The starting design was a nanobody (VHH) lying against strands and an adjoining loop and helix of a Ruminococcus thioredoxin family protein. All structures and effects on binding were computed, not measured.

Target: MQLLFFHGTFCPPCASTQRAAEQYAAETGVPLYTFRCDDVYGGNDMARQNHVRHIPCLILKADDGKELARTACAHTLETLHLALDAAWKGGETQ

Starting nanobody: EVQLLESGGGEVQPGGSLRLSCAASGFTISGRAMSWYRQAPGKQREWVSTILITGLTYYAESVKGRFTISRDNAKNTLYLQMSSLRAEDTAVYYCATNDRKGRVVSGDGNFYWGQGTLVTVKP

Structure prediction before any mutation:
């Protein structure tokens, strides 16, 4: 599994959300990758390829690239658990 | 010392194929996201492709279906297999990674670059 984090320069909630994502990754062992969507290193292109419309955005993916969950708001560690844990810790069928 | 050395460039006819290599030293590519960029004469450097530690890959729209990024962790080498080459693919190709252990795919920190390898697709 892998956790993708899309952020940008003019994004006040991005710093606190990145800290929460780093803590989540450390607890779960899921690798975290960060993409700045407003520079020249391809981050905007990769955000578009993941259909990211708003930042901050976190996407949990399986190793084969299948999207398991996403969330596109400011987060704490607690709210990330609420948003993401059902996708891989054995949630109930809805 | 972190070093990246590209090779495999050359002249090719339209529709041809080339395989670029990027030999890394001073760090292990298996722990990093790795990328290819290119710069045509008179143009800004543009992103071509990225491979994540998990093997997930991304490609610029202009090269999708024609280029394949891969790596050999045992040889500490990144590859770009290029096929169906076009004149607009003519550029110096660079491999790159971020100095913050390669988890920054784009953004903050310094990127390490190789010296580049020239690909020329004849008109």
């Amino acid at each position: 599994m892998q956790l993708l984090f899309f952020h940008g320069t003019f994004c006040p909630p991005c710093a606190s959300t990145q800290r929460a994502a780093e803590q989540y990754a450390a607890e779960t062992g899921v690798p975290l990758y960060t993409f700045r969507c407003d520079d020249v290193y391809g981050g905007n292109d990769m955000a578009r390829q993941n259909h990211v419309r708003h930042i901050p955005c976190l996407i949990l993916k399986a190793d084969d690239g299948k999207e398991l969950a996403r969330t596109a708001c400011a987060h704490t560690l607690e709210t990330l658990h609420l948003a993401l844990d059902a996708a891989w810790k054995g949630g109930e069928t809805q | 010392e972190v070093q990246l050395l590209e090779s495999g460039g050359g002249e090719v006819q339209p529709g041809g194929s080339l395989r670029l290599s990027c030999a890394a030293s001073g760090f292990t590519i298996s722990g990093r996201a790795m990328s290819w960029y290119r710069q045509a004469p008179g143009k800004q450097r543009e992103w071509v492709s990225t491979i994540l530690i998990t093997g997930l890959t991304y490609y610029a729209e202009s090269v999708k279906g024609r280029f394949t990024i891969s790596r050999d962790n045992a040889k500490n080498t990144l590859y770009l297999q290029m096929s169906s080459l076009r004149a607009e693919d003519t550029a110096v190709y660079y491999c790159a990674t971020n100095d913050r252990k390669g988890r920054v795919v784009s953004g903050d920190g310094n990127f390490y670059w190789g010296q580049g390898t020239l690909v020329t697709v004849k008109p």

Numbering runs sequentially along each chain, not by an antibody scheme. The binder's CDR3 paired its backbone with target Thr34 and Arg36, while CDR2 met target Gln2, Tyr33 and the helix bearing Met46. Framework residues Tyr37, Trp47 and Trp113 gathered around target Tyr41.

The first variant, R103N with S106Y in CDR3, was predicted to diminish binding sharply. Asn103 lost arginine's backbone pairing with target Thr34, and Tyr106 paired there instead of with target Arg36, suggesting that the loop had slipped along the strand.

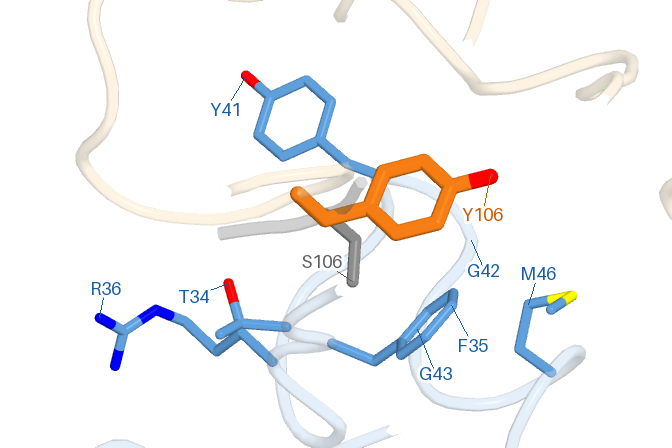
S106Y near target Thr34, Phe35 and Tyr41, with the old side chain gray, the new one orange and target residues blue. Each close-up shows one of several predicted models, with close polar atoms joined by dashes; a bond that most other predictions lack is treated as absent in the text.

Combining L52H, I53T and T54Y in CDR2 greatly diminished predicted binding. The original residues had covered target Tyr33 and Gln2. The variant could not be placed reliably, so lost hydrophobic cover is only a possible cause.

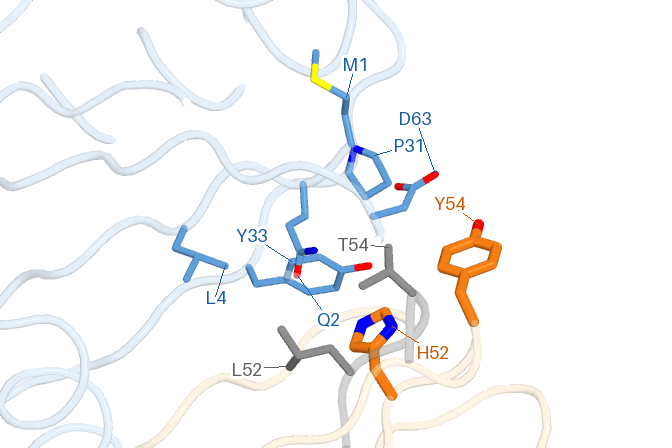
L52H and T54Y beside target Gln2, Leu4 and Tyr33.

L52A with I53N was predicted to diminish binding. Ala52 still touched target Tyr33, but Asn53 scarcely reached the ring that isoleucine had rested against, a surface probably better suited to a nonpolar neighbor.

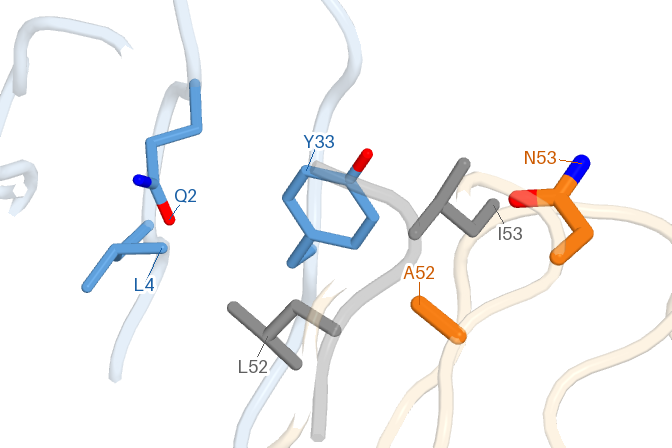
L52A and I53N with target Gln2, Leu4 and Tyr33.

Modelled binding diminished with L56T, V105M and G107E. Thr56 gained hydrogen bonds to target Gln2 and Asp63, but CDR3 lost backbone bonds to target Thr34, Arg36 and Asp39, which may have outweighed that gain.

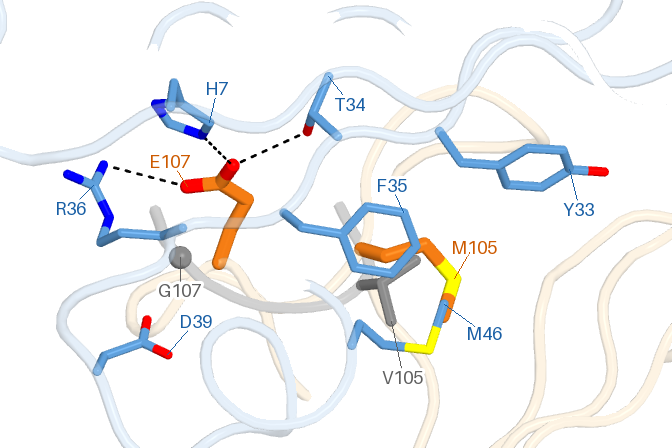
V105M and G107E near target Thr34, Phe35 and Arg36.

A33L in CDR1 with F111P in CDR3 was predicted to boost binding, and this variant became the current lead. The binder's Leu33 reached target Phe35, where alanine had made no lasting contact, while Pro111 stayed against target Tyr41. Added hydrophobic contact or a stiffer CDR3 could have helped.

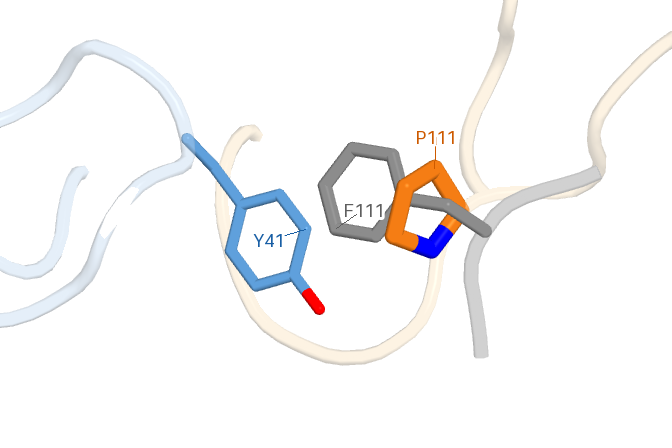
F111P beside target Tyr41.

Adding V105I and G107H boosted predicted binding, and both were kept. Ile105 preserved valine's backbone pairing with target Leu32 and Thr34. His107 supplied a ring where glycine had no side chain, lying against target Phe35 and Met46 and hydrogen-bonding to the backbone of target Tyr41, plausibly anchoring the loop.

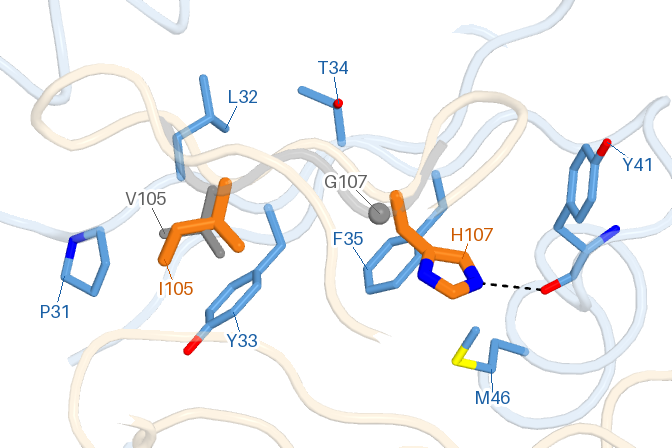
G107H and V105I among target Tyr33, Phe35, Tyr41 and Met46.

R103N, V104T and G109E together were predicted to diminish binding. The backbone of binder residue 103 switched from target Leu32 to Thr34, Thr104 left target Glu22, and Glu109 lost glycine's bond to target Asp39. The strand pairing appeared to have changed register.

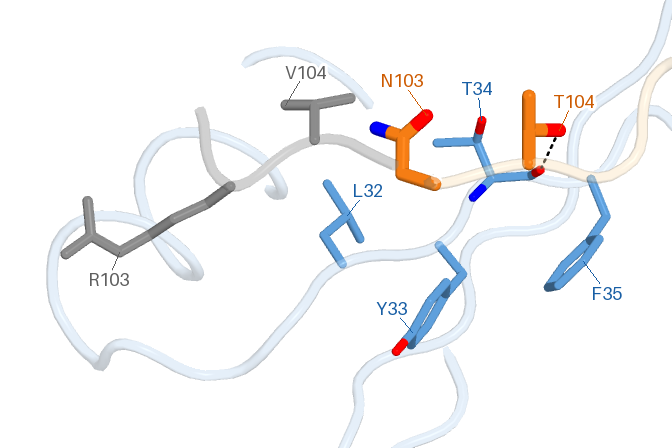
R103N and V104T along target Leu32 to Phe35, with the old binder laid onto the new pose.

With T50F, L52Y and R103I, computed binding diminished steeply. All three touched more of the target, Tyr52 adding target Gln2, Leu4 and Phe35. However, binder Leu33 lost target Phe35 and binder Thr54 lost target Asp63, so the larger rings may have crowded their neighbors.

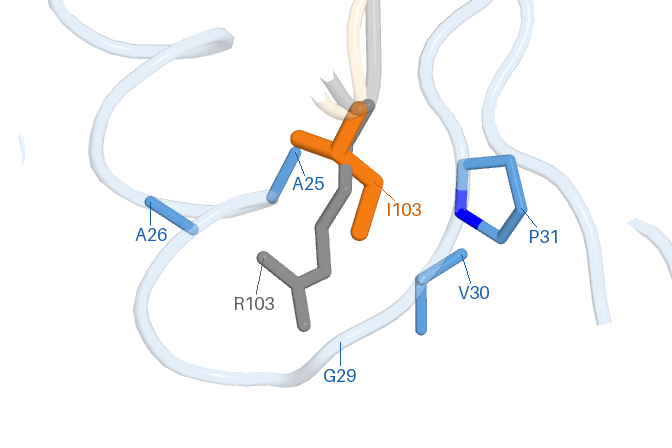
R103I near target Ala25, Gly29 and Pro31.

T54S, R103N and S106Y were predicted to boost binding and entered the current lead. Ser54 retained the hydrogen bond to target Gln2. Asn103 stayed paired with target Leu32 and added a bond to the backbone of target Ala25, while Tyr106 reached target Glu22 with a hydrogen bond. The same CDR3 pair had fared badly in the starting design, so its value probably depended on the loop's register or on Ser54.

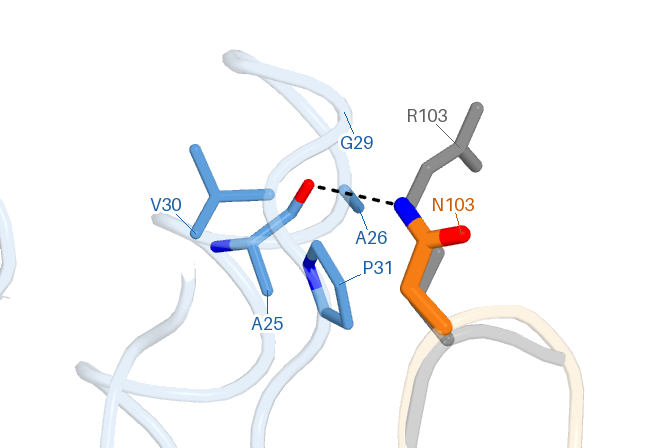
R103N beside target Ala25 and Gly29.

L52F with G109E left predicted binding essentially unchanged, and neither was kept. Phe52 spread beyond target Tyr33 onto Gln2, Leu4 and Phe35, while Glu109 only grazed the target. Contacts lost by binder Leu33, Thr50 and Tyr58 may have offset the gain.

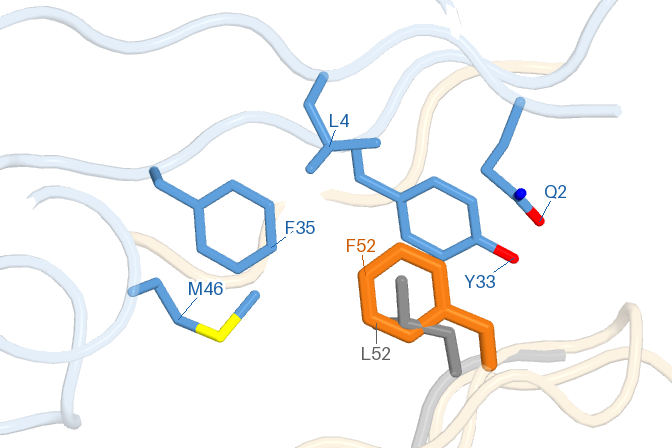
L52F among target Gln2, Leu4, Tyr33 and Phe35.

The replacements Y58H, Y106S and H107V were expected to diminish binding greatly. They removed hydrogen bonds to target Asn50, Glu22 and Tyr41, respectively. Val107 kept its backbone pairing with target Thr34, suggesting that pairing could not make up for the missing side-chain bonds.

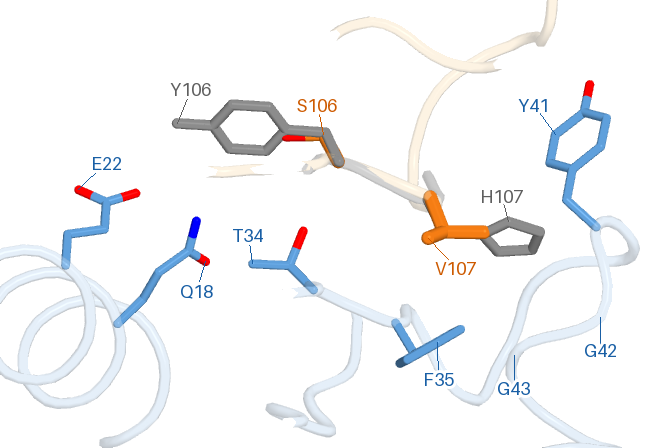
H107V and Y106S near target Glu22, Thr34, Phe35 and Tyr41.

Predicted binding diminished markedly with L52Y and D108Y. Tyr52 added target Phe35, and Tyr108 covered target His7 and Thr34 to Arg36, where aspartate had made little contact. Yet binder Trp47 and Thr50 both lost target Met46, so the added bulk perhaps disturbed the fit against the helix.

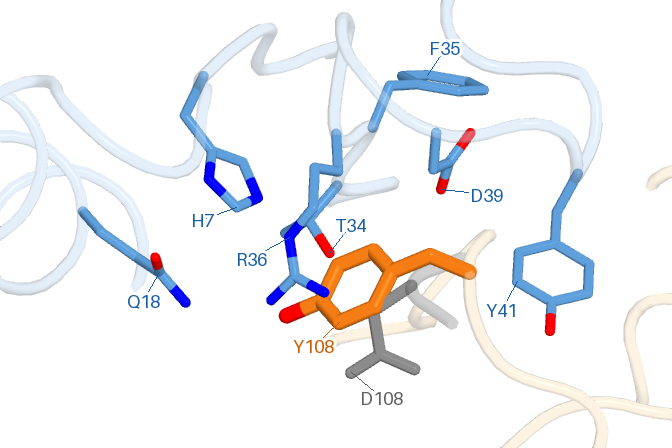
D108Y beside target His7, Thr34, Phe35 and Arg36.

A variant carrying L52F, K101R and V104T was predicted to boost binding and became the current lead. Where leucine had met only target Tyr33, Phe52 also reached Gln2, Leu4, Phe35 and Met46, a largely nonpolar patch suited to its ring. Thr104 kept valine's contacts with target Glu22 and Leu32, and Arg101 had no stable target partner. Since L52F had brought no gain alongside G109E, it cannot take sole credit.

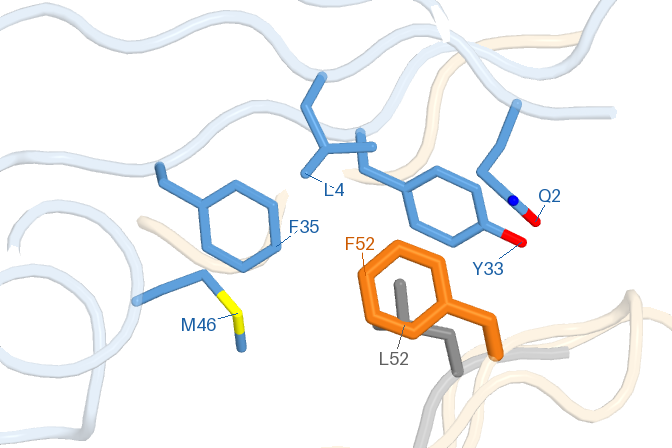
L52F with target Leu4, Tyr33, Phe35 and Met46.

F52G, I53L and T104F severely diminished modelled binding. No dependable pose emerged to explain this, although glycine removed the ring that had covered the patch around target Tyr33.

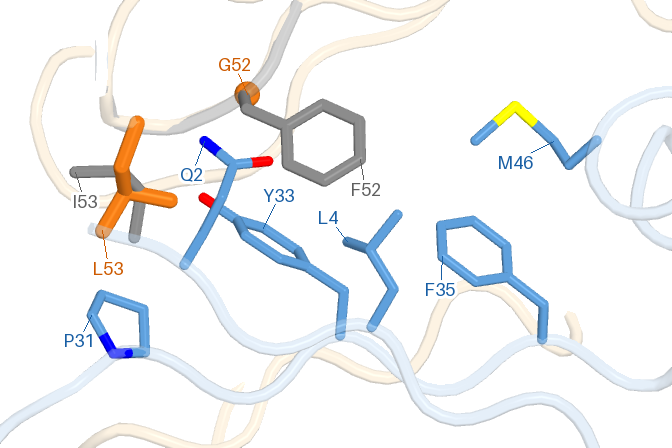
F52G and I53L near target Leu4, Tyr33 and Phe35.

Together, L33Y, F52P and N103E were predicted to diminish binding heavily. The binder shifted, its new Tyr33 taking over much of the patch that Pro52 vacated. Glu103 lost asparagine's bonds to target Ala25 and Leu32, perhaps partly because a carboxylate cannot donate a hydrogen bond to a backbone carbonyl.

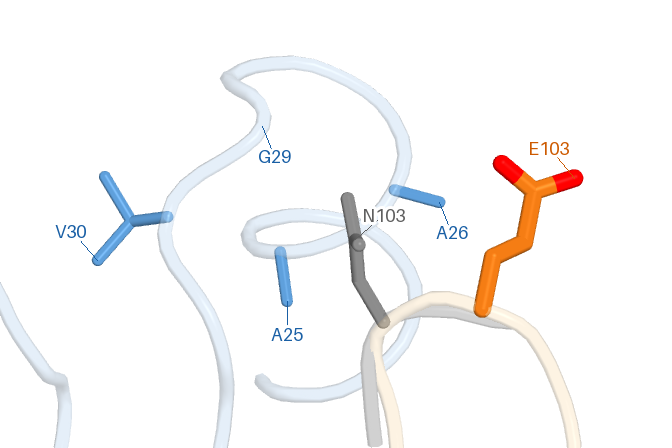
N103E beside target Ala25 and Gly29.

For S54F with Y106H, the prediction was strongly diminished binding. Phe54 touched target Gln2, Pro31 and Asp63 but gave up serine's hydrogen bond, and the shorter His106 bonded to target Thr34 instead of Glu22. Losing either hydroxyl could have contributed.

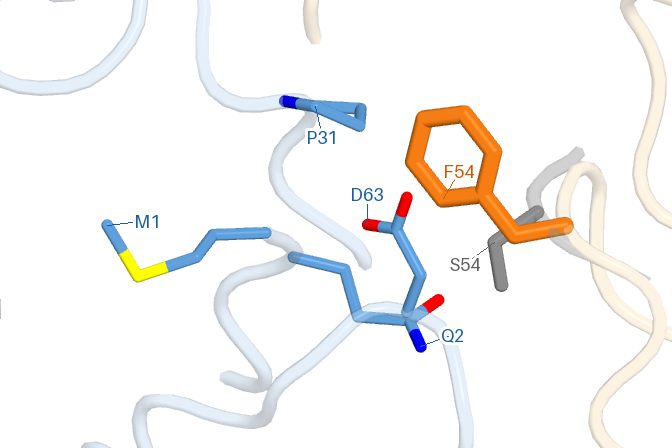
S54F near target Gln2, Pro31 and Asp63.

The best design overall carried A33L, L52F, T54S, K101R, R103N, V104T, V105I, S106Y, G107H and F111P. It was predicted to bind far better than the start, with a confidently modelled interface.

Final nanobody: EVQLLESGGGEVQPGGSLRLSCAASGFTISGRLMSWYRQAPGKQREWVSTIFISGLTYYAESVKGRFTISRDNAKNTLYLQMSSLRAEDTAVYYCATNDRRGNTIYHDGNPYWGQGTLVTVKP

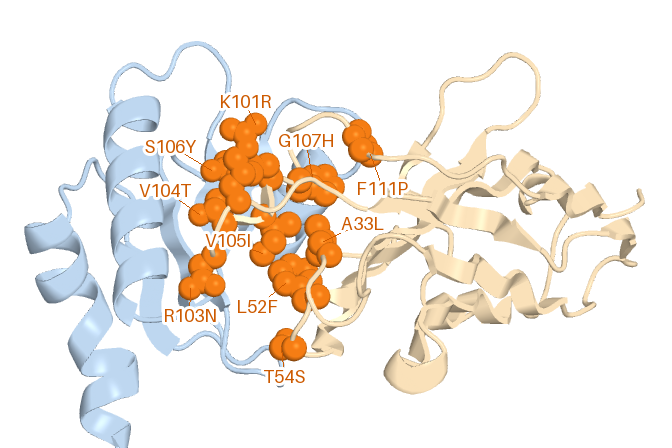
The final complex, with the target pale blue, the binder pale orange and side chains that differ from the start as orange spheres.

Against this target, the predictions favored a CDR3 whose backbone paired with target Leu32 and Thr34, flanked by hydrogen-bonding side chains: binder Asn103 toward target Ala25, Tyr106 toward target Glu22 and His107 toward target Tyr41. They favored nonpolar cover for target Tyr33 from binder Leu33, Phe52, Ile53 and Ile105, and a small hydroxyl residue at binder position 54 for target Gln2. Binder Tyr37, Trp47 and Tyr58 held the target's Tyr41 loop and Met46 helix.

The predictions disfavored variants with tyrosine, histidine or a small residue at binder position 52, polar residues at 53, aromatic rings at 50, 54 or 108, or glutamate at 103 or 107, though each was tried only alongside other replacements. Extra contact generally did not pay when it came at the cost of the strand pairing or established hydrogen bonds.